Editing a minibinder against a halobacterial output domain protein

Target, the Halobacterial output domain-containing protein from Halosimplex pelagicum: MDGLSQECVAVRRTYDSTATNPSIAVLEALADIKNKRPEELSGPNQPRLYDKVDTDALDQLLTDSEDLTVSFQFEQYRIRVTERELTVTLE

Starting binder, 73 residues: QSLKDILMRYYRKRTGGKVSDEEAEAVAETVISIVKNNFGIPLEEFRKKMKENGFDLSEKVAYPLLLHAVAKL

Folding the sequences together gives this model.
């Protein structure tokens, strides 16, 4: 086995944090990766986004800042989000 | 900060801040109840259940309320 796959970008998009909360943009991106609607990402036996990041704090912080990137892991994904950009990579 | 308080804040923001505390609290409690009892509910069905409880929400108002509940429930 000669090569190793490194991270793979699953989503890279821009959004407007004054129009769409960062936490909602993250849910939408995860739903797109999973070929689901965002509302389908909750329920018993499903990991909650809130368990990995305080979504209210995320939303407040990023709508007030221009030079901040928040990075966290959710499932097998690394999520990086700013006030206008969102990247989800496979790790 | 509780999910109810968060939902009340988003509802007030999306309605221009002119609703009573009692209405905002009732909306938030109804959102929580519907989502807890109907995980995965499509937006259309969520709006229908909100309307059956007396709250006729546009998609622009309903969608953020639903998804903030999805993120935390």
């Amino acid at each position: 086995m000669d090569g190793l796959s490194q991270e793979c970008v699953a989503v890279r998009r821009t959004y407007d944090s004054t129009a769409t909360n960062p936490s909602i943009a993250v849910l939408e991106a995860l739903a797109d990766i999973k070929n689901k609607r965002p509302e389908e990402l909750s329920g018993p036996n499903q990991p909650r986004l809130y368990d990995k990041v305080d979504t209210d704090a995320l939303d407040q912080l990023l709508t007030d800042s221009e030079d901040l990137t928040v990075s966290f892991q959710f499932e097998q994904y690394r999520i990086r989000v700013t006030e206008r950009e969102l990247t989800v990579t496979l790790e | 900060q509780s999910l109810k308080d968060i939902l009340m804040r988003y509802y007030r923001k999306r309605t221009g801040g002119k609703v009573s505390d009692e209405e905002a609290e009732a909306v938030a409690e109804t959102v929580i109840s519907i989502v807890k009892n109907n995980f995965g509910i499509p937006l259309e069905e969520f709006r229908k259940k909100m309307k059956e409880n007396g709250f006729d929400l546009s998609e622009k108002v309903a969608y953020p309320l639903l998804l903030h509940a999805v993120a935390k429930l």

The site on the target combined nonpolar residues, including Ile24, Leu27, Pro38 and Leu41, with the acidic Glu28, Glu39, Asp56 and Asp59. It also took in Asn21, Arg48, Tyr50 and a loop running through Ser42, Gly43 and Pro44. The binder met it mainly with helix 4, helped by helix 1 and the stretch leading into helix 3.

All structures and binding effects here were computed rather than measured, so however plausible, they remain predictions. Each mutant was made from, and compared with, the best design so far, which I call the parent. Edits always refer to binder positions.

1. Once F39P was made, the binder was predicted to hold the target more loosely. Phe39, in a binder loop, had rested against target Ser42, Gly43 and Pro44. Proline kept Gly43 and Pro44 but lost Ser42, suggesting that its smaller ring covered this loop less well. Phe39 stayed.

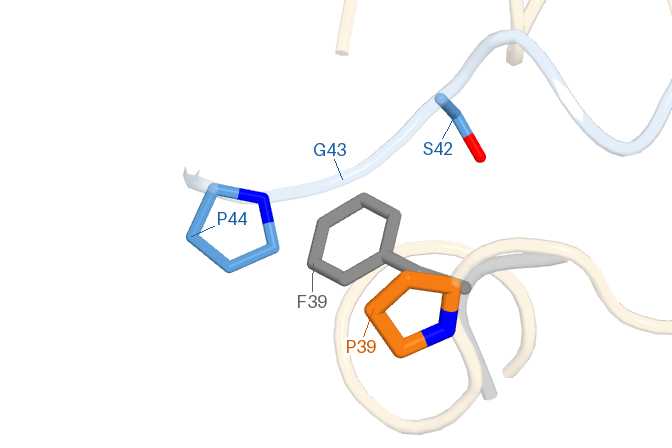
F39P beside target Ser42, Gly43 and Pro44, with the old side chain in gray, the new one in orange and target residues in blue. The close-ups each come from a single predicted structure, whose polar contacts are dashed; the description keeps to bonds found in a majority of the models.

2. Carrying P64M, the binder formed a far weaker modelled interaction than the parent. In helix 4, Pro64 had only grazed target Ile24. Methionine packed against it, and binder Leu67 and Val70 reached target Leu27, but binder Lys72 lost its backbone hydrogen bond to target Arg48. The larger residue may have shifted how the helix sat, and the edit was dropped despite the added packing.

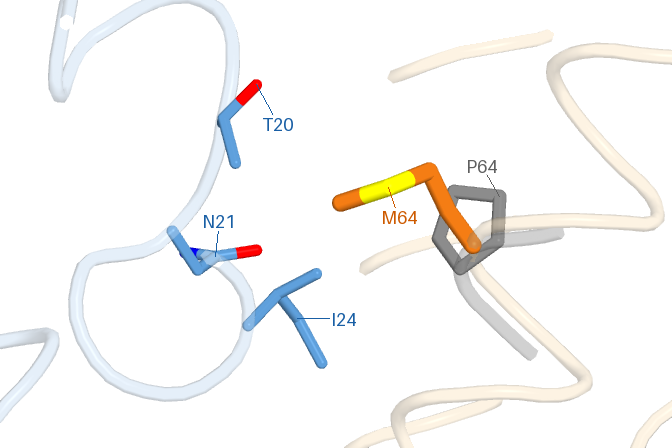
P64M with target Thr20, Asn21 and Ile24.

3. V70N yielded a much looser binder in the prediction. Val70, on helix 4, had nestled against target Glu39, Leu41 and Ser42, whereas the mutant could not be placed with confidence. A polar amide probably suited this packed position poorly, and valine was kept.

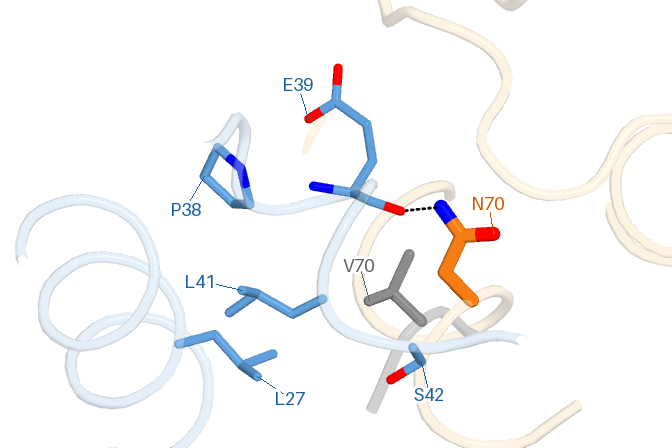
V70N among target Leu27, Pro38, Glu39, Leu41 and Ser42.

4. For K72V, the computed verdict was detrimental. Lys72, near the end of helix 4, had lain against target Tyr50 and made a backbone hydrogen bond to target Arg48. Valine kept the packing but lost the bond, while binder Ala71 gained contact with target Leu27. A short, branched side chain may have disturbed the backbone here. Lys72 stayed.

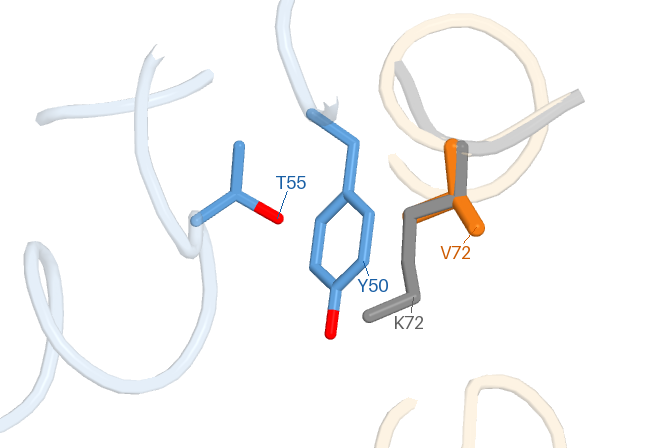
K72V with target Tyr50 and Thr55.

5. With L43H applied, predicted binding was reduced. Leu43, in helix 3, had a backbone hydrogen bond to target Glu39, and histidine preserved it. The contacts therefore did not explain the loss, and the parent stood.

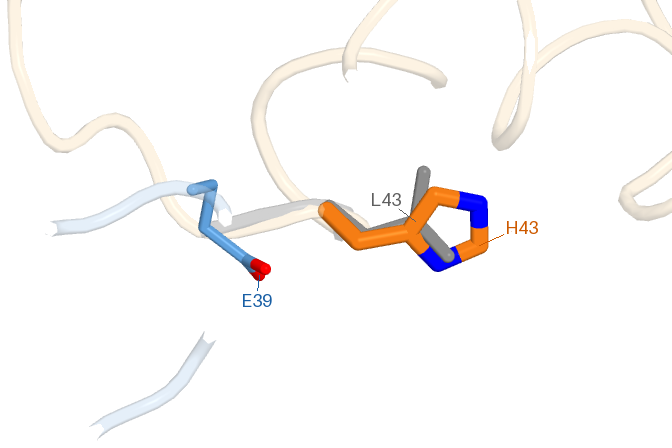
L43H beside target Glu39.

6. Once Q1R was introduced, the binder was expected to bind far more loosely. Gln1, at the binder's amino terminus, had brushed target Asp56 and Gln60, and arginine brushed only Asp56. Such marginal contacts offered no good account of so large a drop. The edit was discarded.

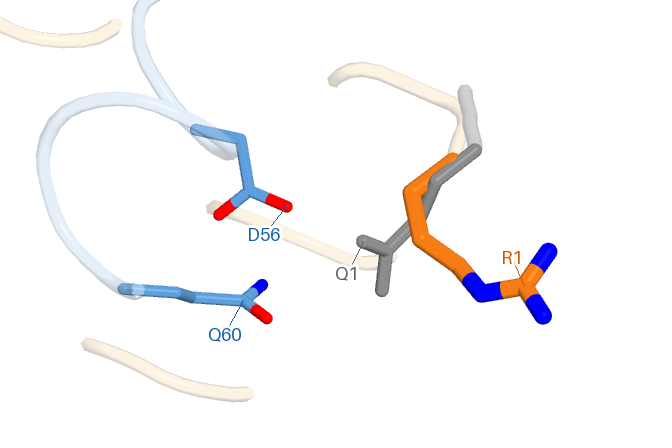
Q1R with target Asp56 and Gln60.

7. Carrying R9H, the binder had a far weaker predicted interaction than the parent. Arg9, on helix 1, had formed a salt bridge with target Asp56, and the mutant gave no reliable bound arrangement. Histidine is shorter and mostly uncharged at neutral pH, so it probably could not replace that pairing. Arg9 was retained.

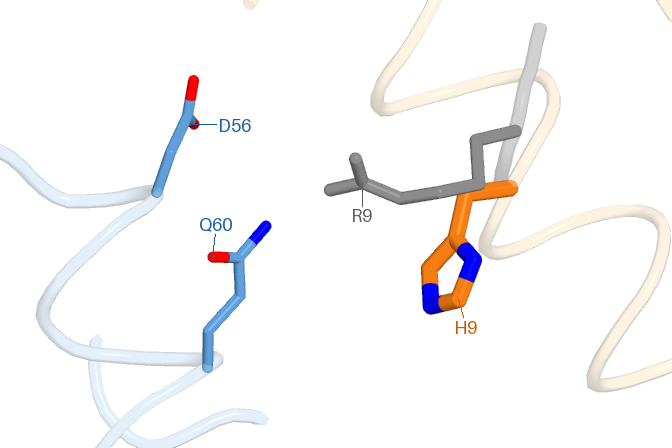
R9H with target Asp56 and Gln60.

8. V70T produced a much looser binder in the model. Threonine touched the same target residues as valine, namely Glu39, Leu41 and Ser42, so lost contacts were not the explanation. It has nearly the shape of valine, with a hydroxyl replacing a methyl. Together with V70N, this suggested a cost for burying a polar group here, and Val70 stayed.

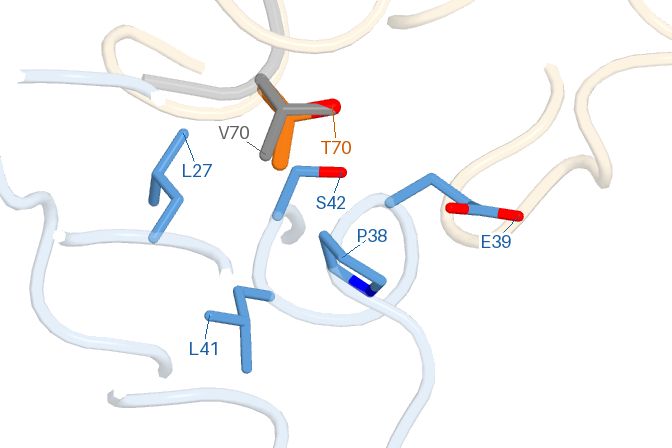
V70T among target Leu27, Pro38, Glu39, Leu41 and Ser42.

9. The prediction for F39E was strongly detrimental. Where phenylalanine had covered target Ser42, Gly43 and Pro44, the glutamate mutant had no trustworthy placement. A carboxylate was probably a poor substitute for a broad nonpolar ring, particularly at an already acidic site. The parent stood.

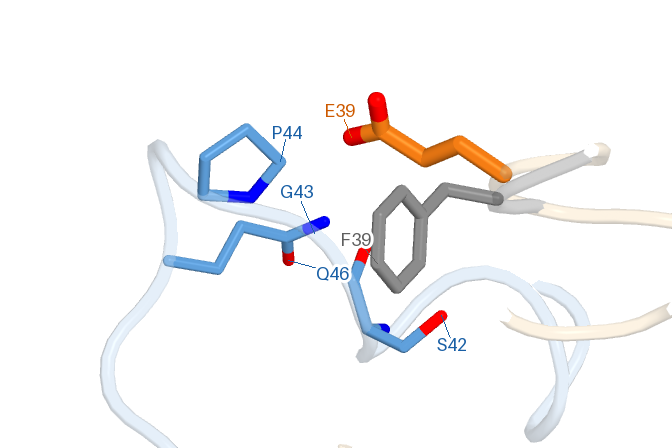
F39E with target Ser42, Gly43, Pro44 and Gln46.

10. With F39K applied, computed binding fell sharply. Lysine still lay against target Ser42 and Gly43 but lost Pro44. Since both charges had fared badly, and proline had also lost ground, the likeliest reading was that this target loop preferred an aromatic face spanning its length. Phe39 was kept.

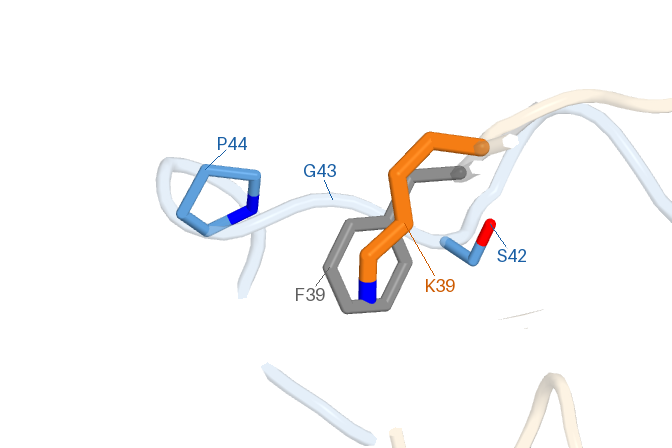
F39K with target Ser42, Gly43 and Pro44.

11. Once K72M was in place, the binder was predicted to bind about as before. Methionine preserved both the packing against target Tyr50 and the backbone hydrogen bond to target Arg48. Set beside K72V, this implied that a long side chain without branching near the backbone was enough to match lysine, even uncharged. With no gain, the parent remained.

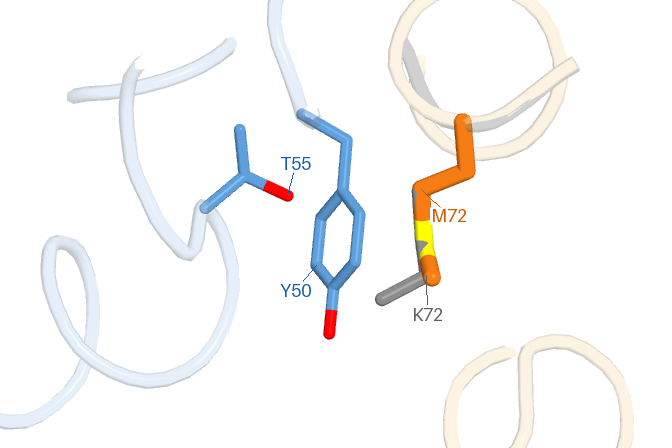
K72M with target Tyr50 and Thr55.

12. Carrying Y10W, the binder made a weaker modelled interaction than the parent. Tyr10, on helix 1, had leaned on target Asn21 and hydrogen bonded to target Asp59. Tryptophan kept only the Asn21 contact, which pointed to a useful role for the tyrosine hydroxyl. Tyr10 stayed.

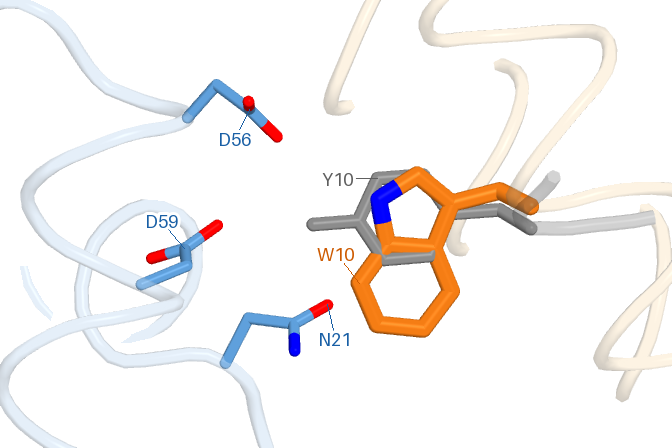
Y10W with target Asn21, Asp56 and Asp59.

13. L43I gave a binder predicted to be looser. The backbone hydrogen bond to target Glu39 survived, as it had with histidine, so the contacts again left the result unexplained. Leucine, which favors helices more than either replacement, may have supported the binder's local shape, and it was kept.

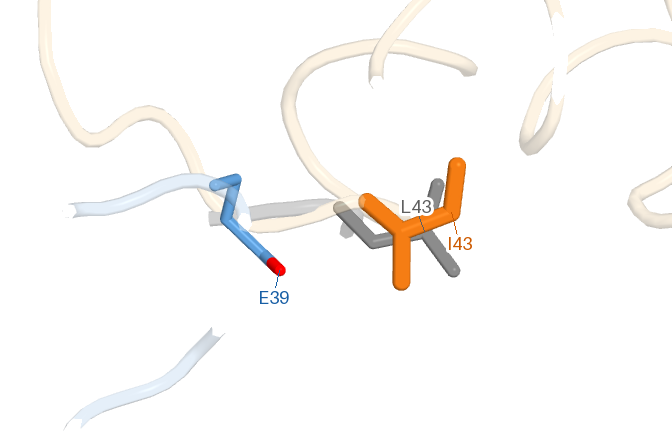
L43I beside target Glu39.

14. For L67M, the computed verdict was beneficial. Leu67, on helix 4, had sat against target Ile24, Pro38 and Glu39. Methionine held those contacts and also reached target Leu27, while binder Tyr63 gained packing against target Ile24. The longer, more flexible side chain seemed to fill this largely nonpolar patch better. This mutant became the parent.

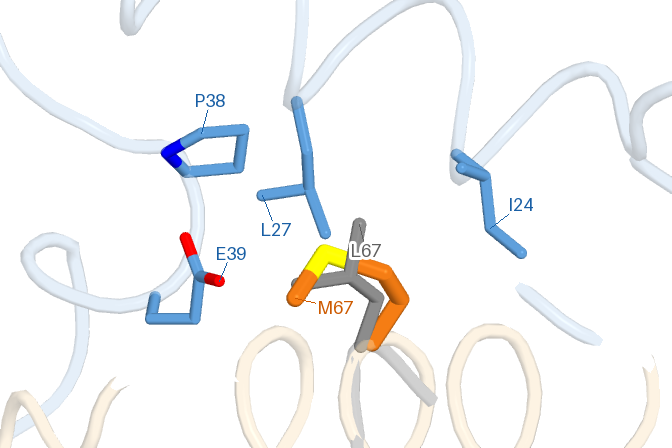
L67M among target Ile24, Leu27, Pro38 and Glu39.

15. With H68N applied to the new parent, expected binding was reduced. His68, on helix 4, had hydrogen bonded to target Asn21 and packed against both Asn21 and Ile24. Asparagine made only glancing contact with Asn21, probably because it was too small. A new hydrogen bond from binder Lys72 to target Thr55 did not make up the difference, and His68 stayed.

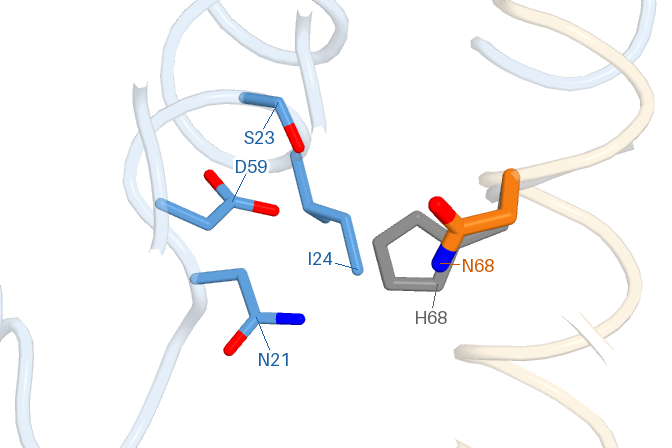
H68N with target Asn21, Ser23, Ile24 and Asp59.

16. Once Y10K was made, the binder held the target far more loosely in the model. Lysine scarcely reached target Asn21 and lost the hydrogen bond to target Asp59, forming no salt bridge in its place. Binder Met67 also lost contact with target Leu27. The milder drop with tryptophan suggested that the ring mattered as well as the hydroxyl. Tyr10 was retained.

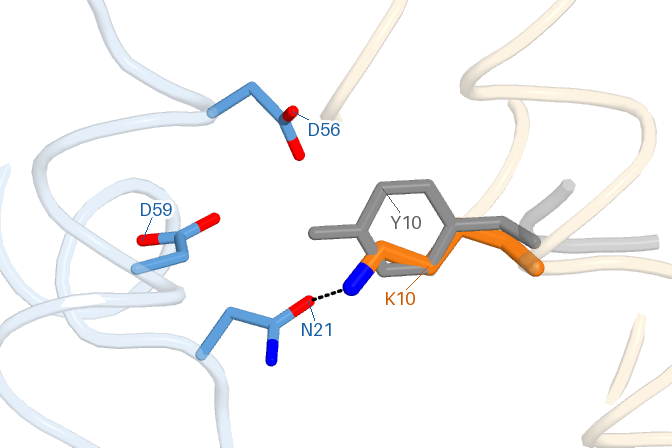
Y10K with target Asn21, Asp56 and Asp59.

17. Carrying H68R, the binder formed a weaker predicted interaction than the parent. Arginine kept a hydrogen bond to target Asn21 and made salt bridges with target Asp56 and Asp59, and binder Lys72 also paired with Asp56. However, the histidine's packing against Asn21 and Ile24 disappeared, binder Arg9 lost its bridge to Asp56, and binder Tyr10 lost its bond to Asp59. The new pairings apparently took those partners away from helix 1. The edit was dropped.

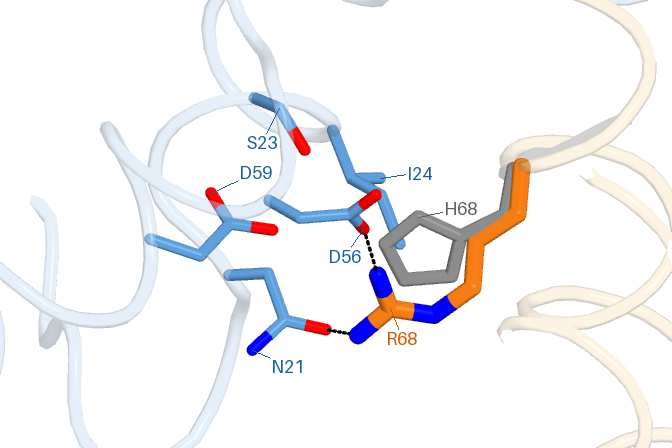
H68R with target Asn21, Ser23, Ile24, Asp56 and Asp59.

18. K72R yielded a tighter binder in the prediction. Arginine retained the backbone hydrogen bond to target Arg48 and the packing against target Tyr50, and added a hydrogen bond to Tyr50. Its long stem probably did the same job as lysine or methionine, while its guanidinium group offered extra bonding. The edit was carried forward.

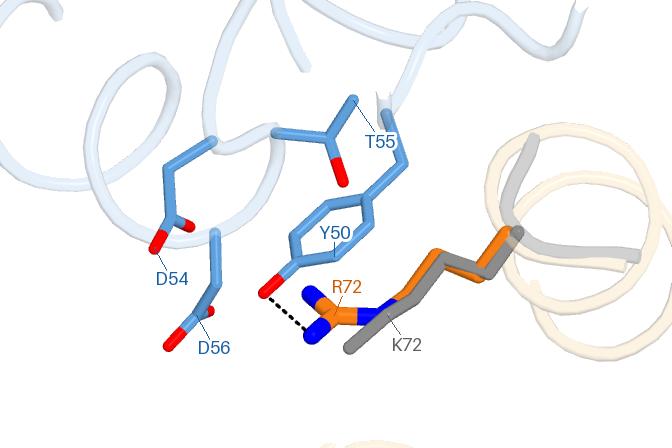
K72R with target Tyr50, Asp54, Thr55 and Asp56.

The best design overall was L67M/K72R, which was predicted to bind far better than the start and had a confidently modelled interface.

Final sequence: QSLKDILMRYYRKRTGGKVSDEEAEAVAETVISIVKNNFGIPLEEFRKKMKENGFDLSEKVAYPLLMHAVARL

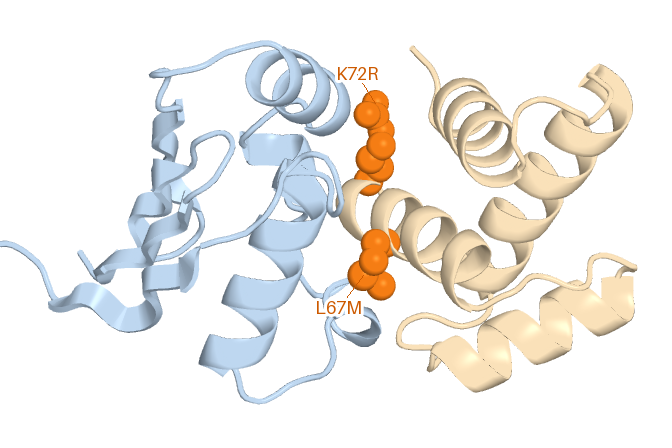
The whole final complex, with the target in pale blue, the binder in pale orange and the L67M/K72R side chains as orange spheres.

Against this target, the predictions favored a nonpolar center on binder helix 4: a flexible methionine at 67 reaching target Ile24, Leu27 and Pro38, and valine at 70 against target Glu39, Leu41 and Ser42. They favored histidine at 68, which both packed and hydrogen bonded at target Asn21, and a long side chain at 72, best of all arginine, alongside target Tyr50. Binder Tyr63 and Ala71 also hydrogen bonded to target Glu28 and the Tyr50 backbone, respectively, but neither was varied.

Around that center, the preferred binder residues were Arg9 for its charge at target Asp56, Tyr10 for its ring and hydroxyl at target Asn21 and Asp59, and Phe39 for covering the target loop from Ser42 to Pro44. Binder Gln1, Leu43 and Pro64 also beat their replacements, for less evident reasons.

The predictions argued against polar groups at 70, charges or proline at 39, a short branched residue at 72, and added packing or salt bridges that came at the expense of existing bonds. They favored modest edits that kept a position's contacts and extended them.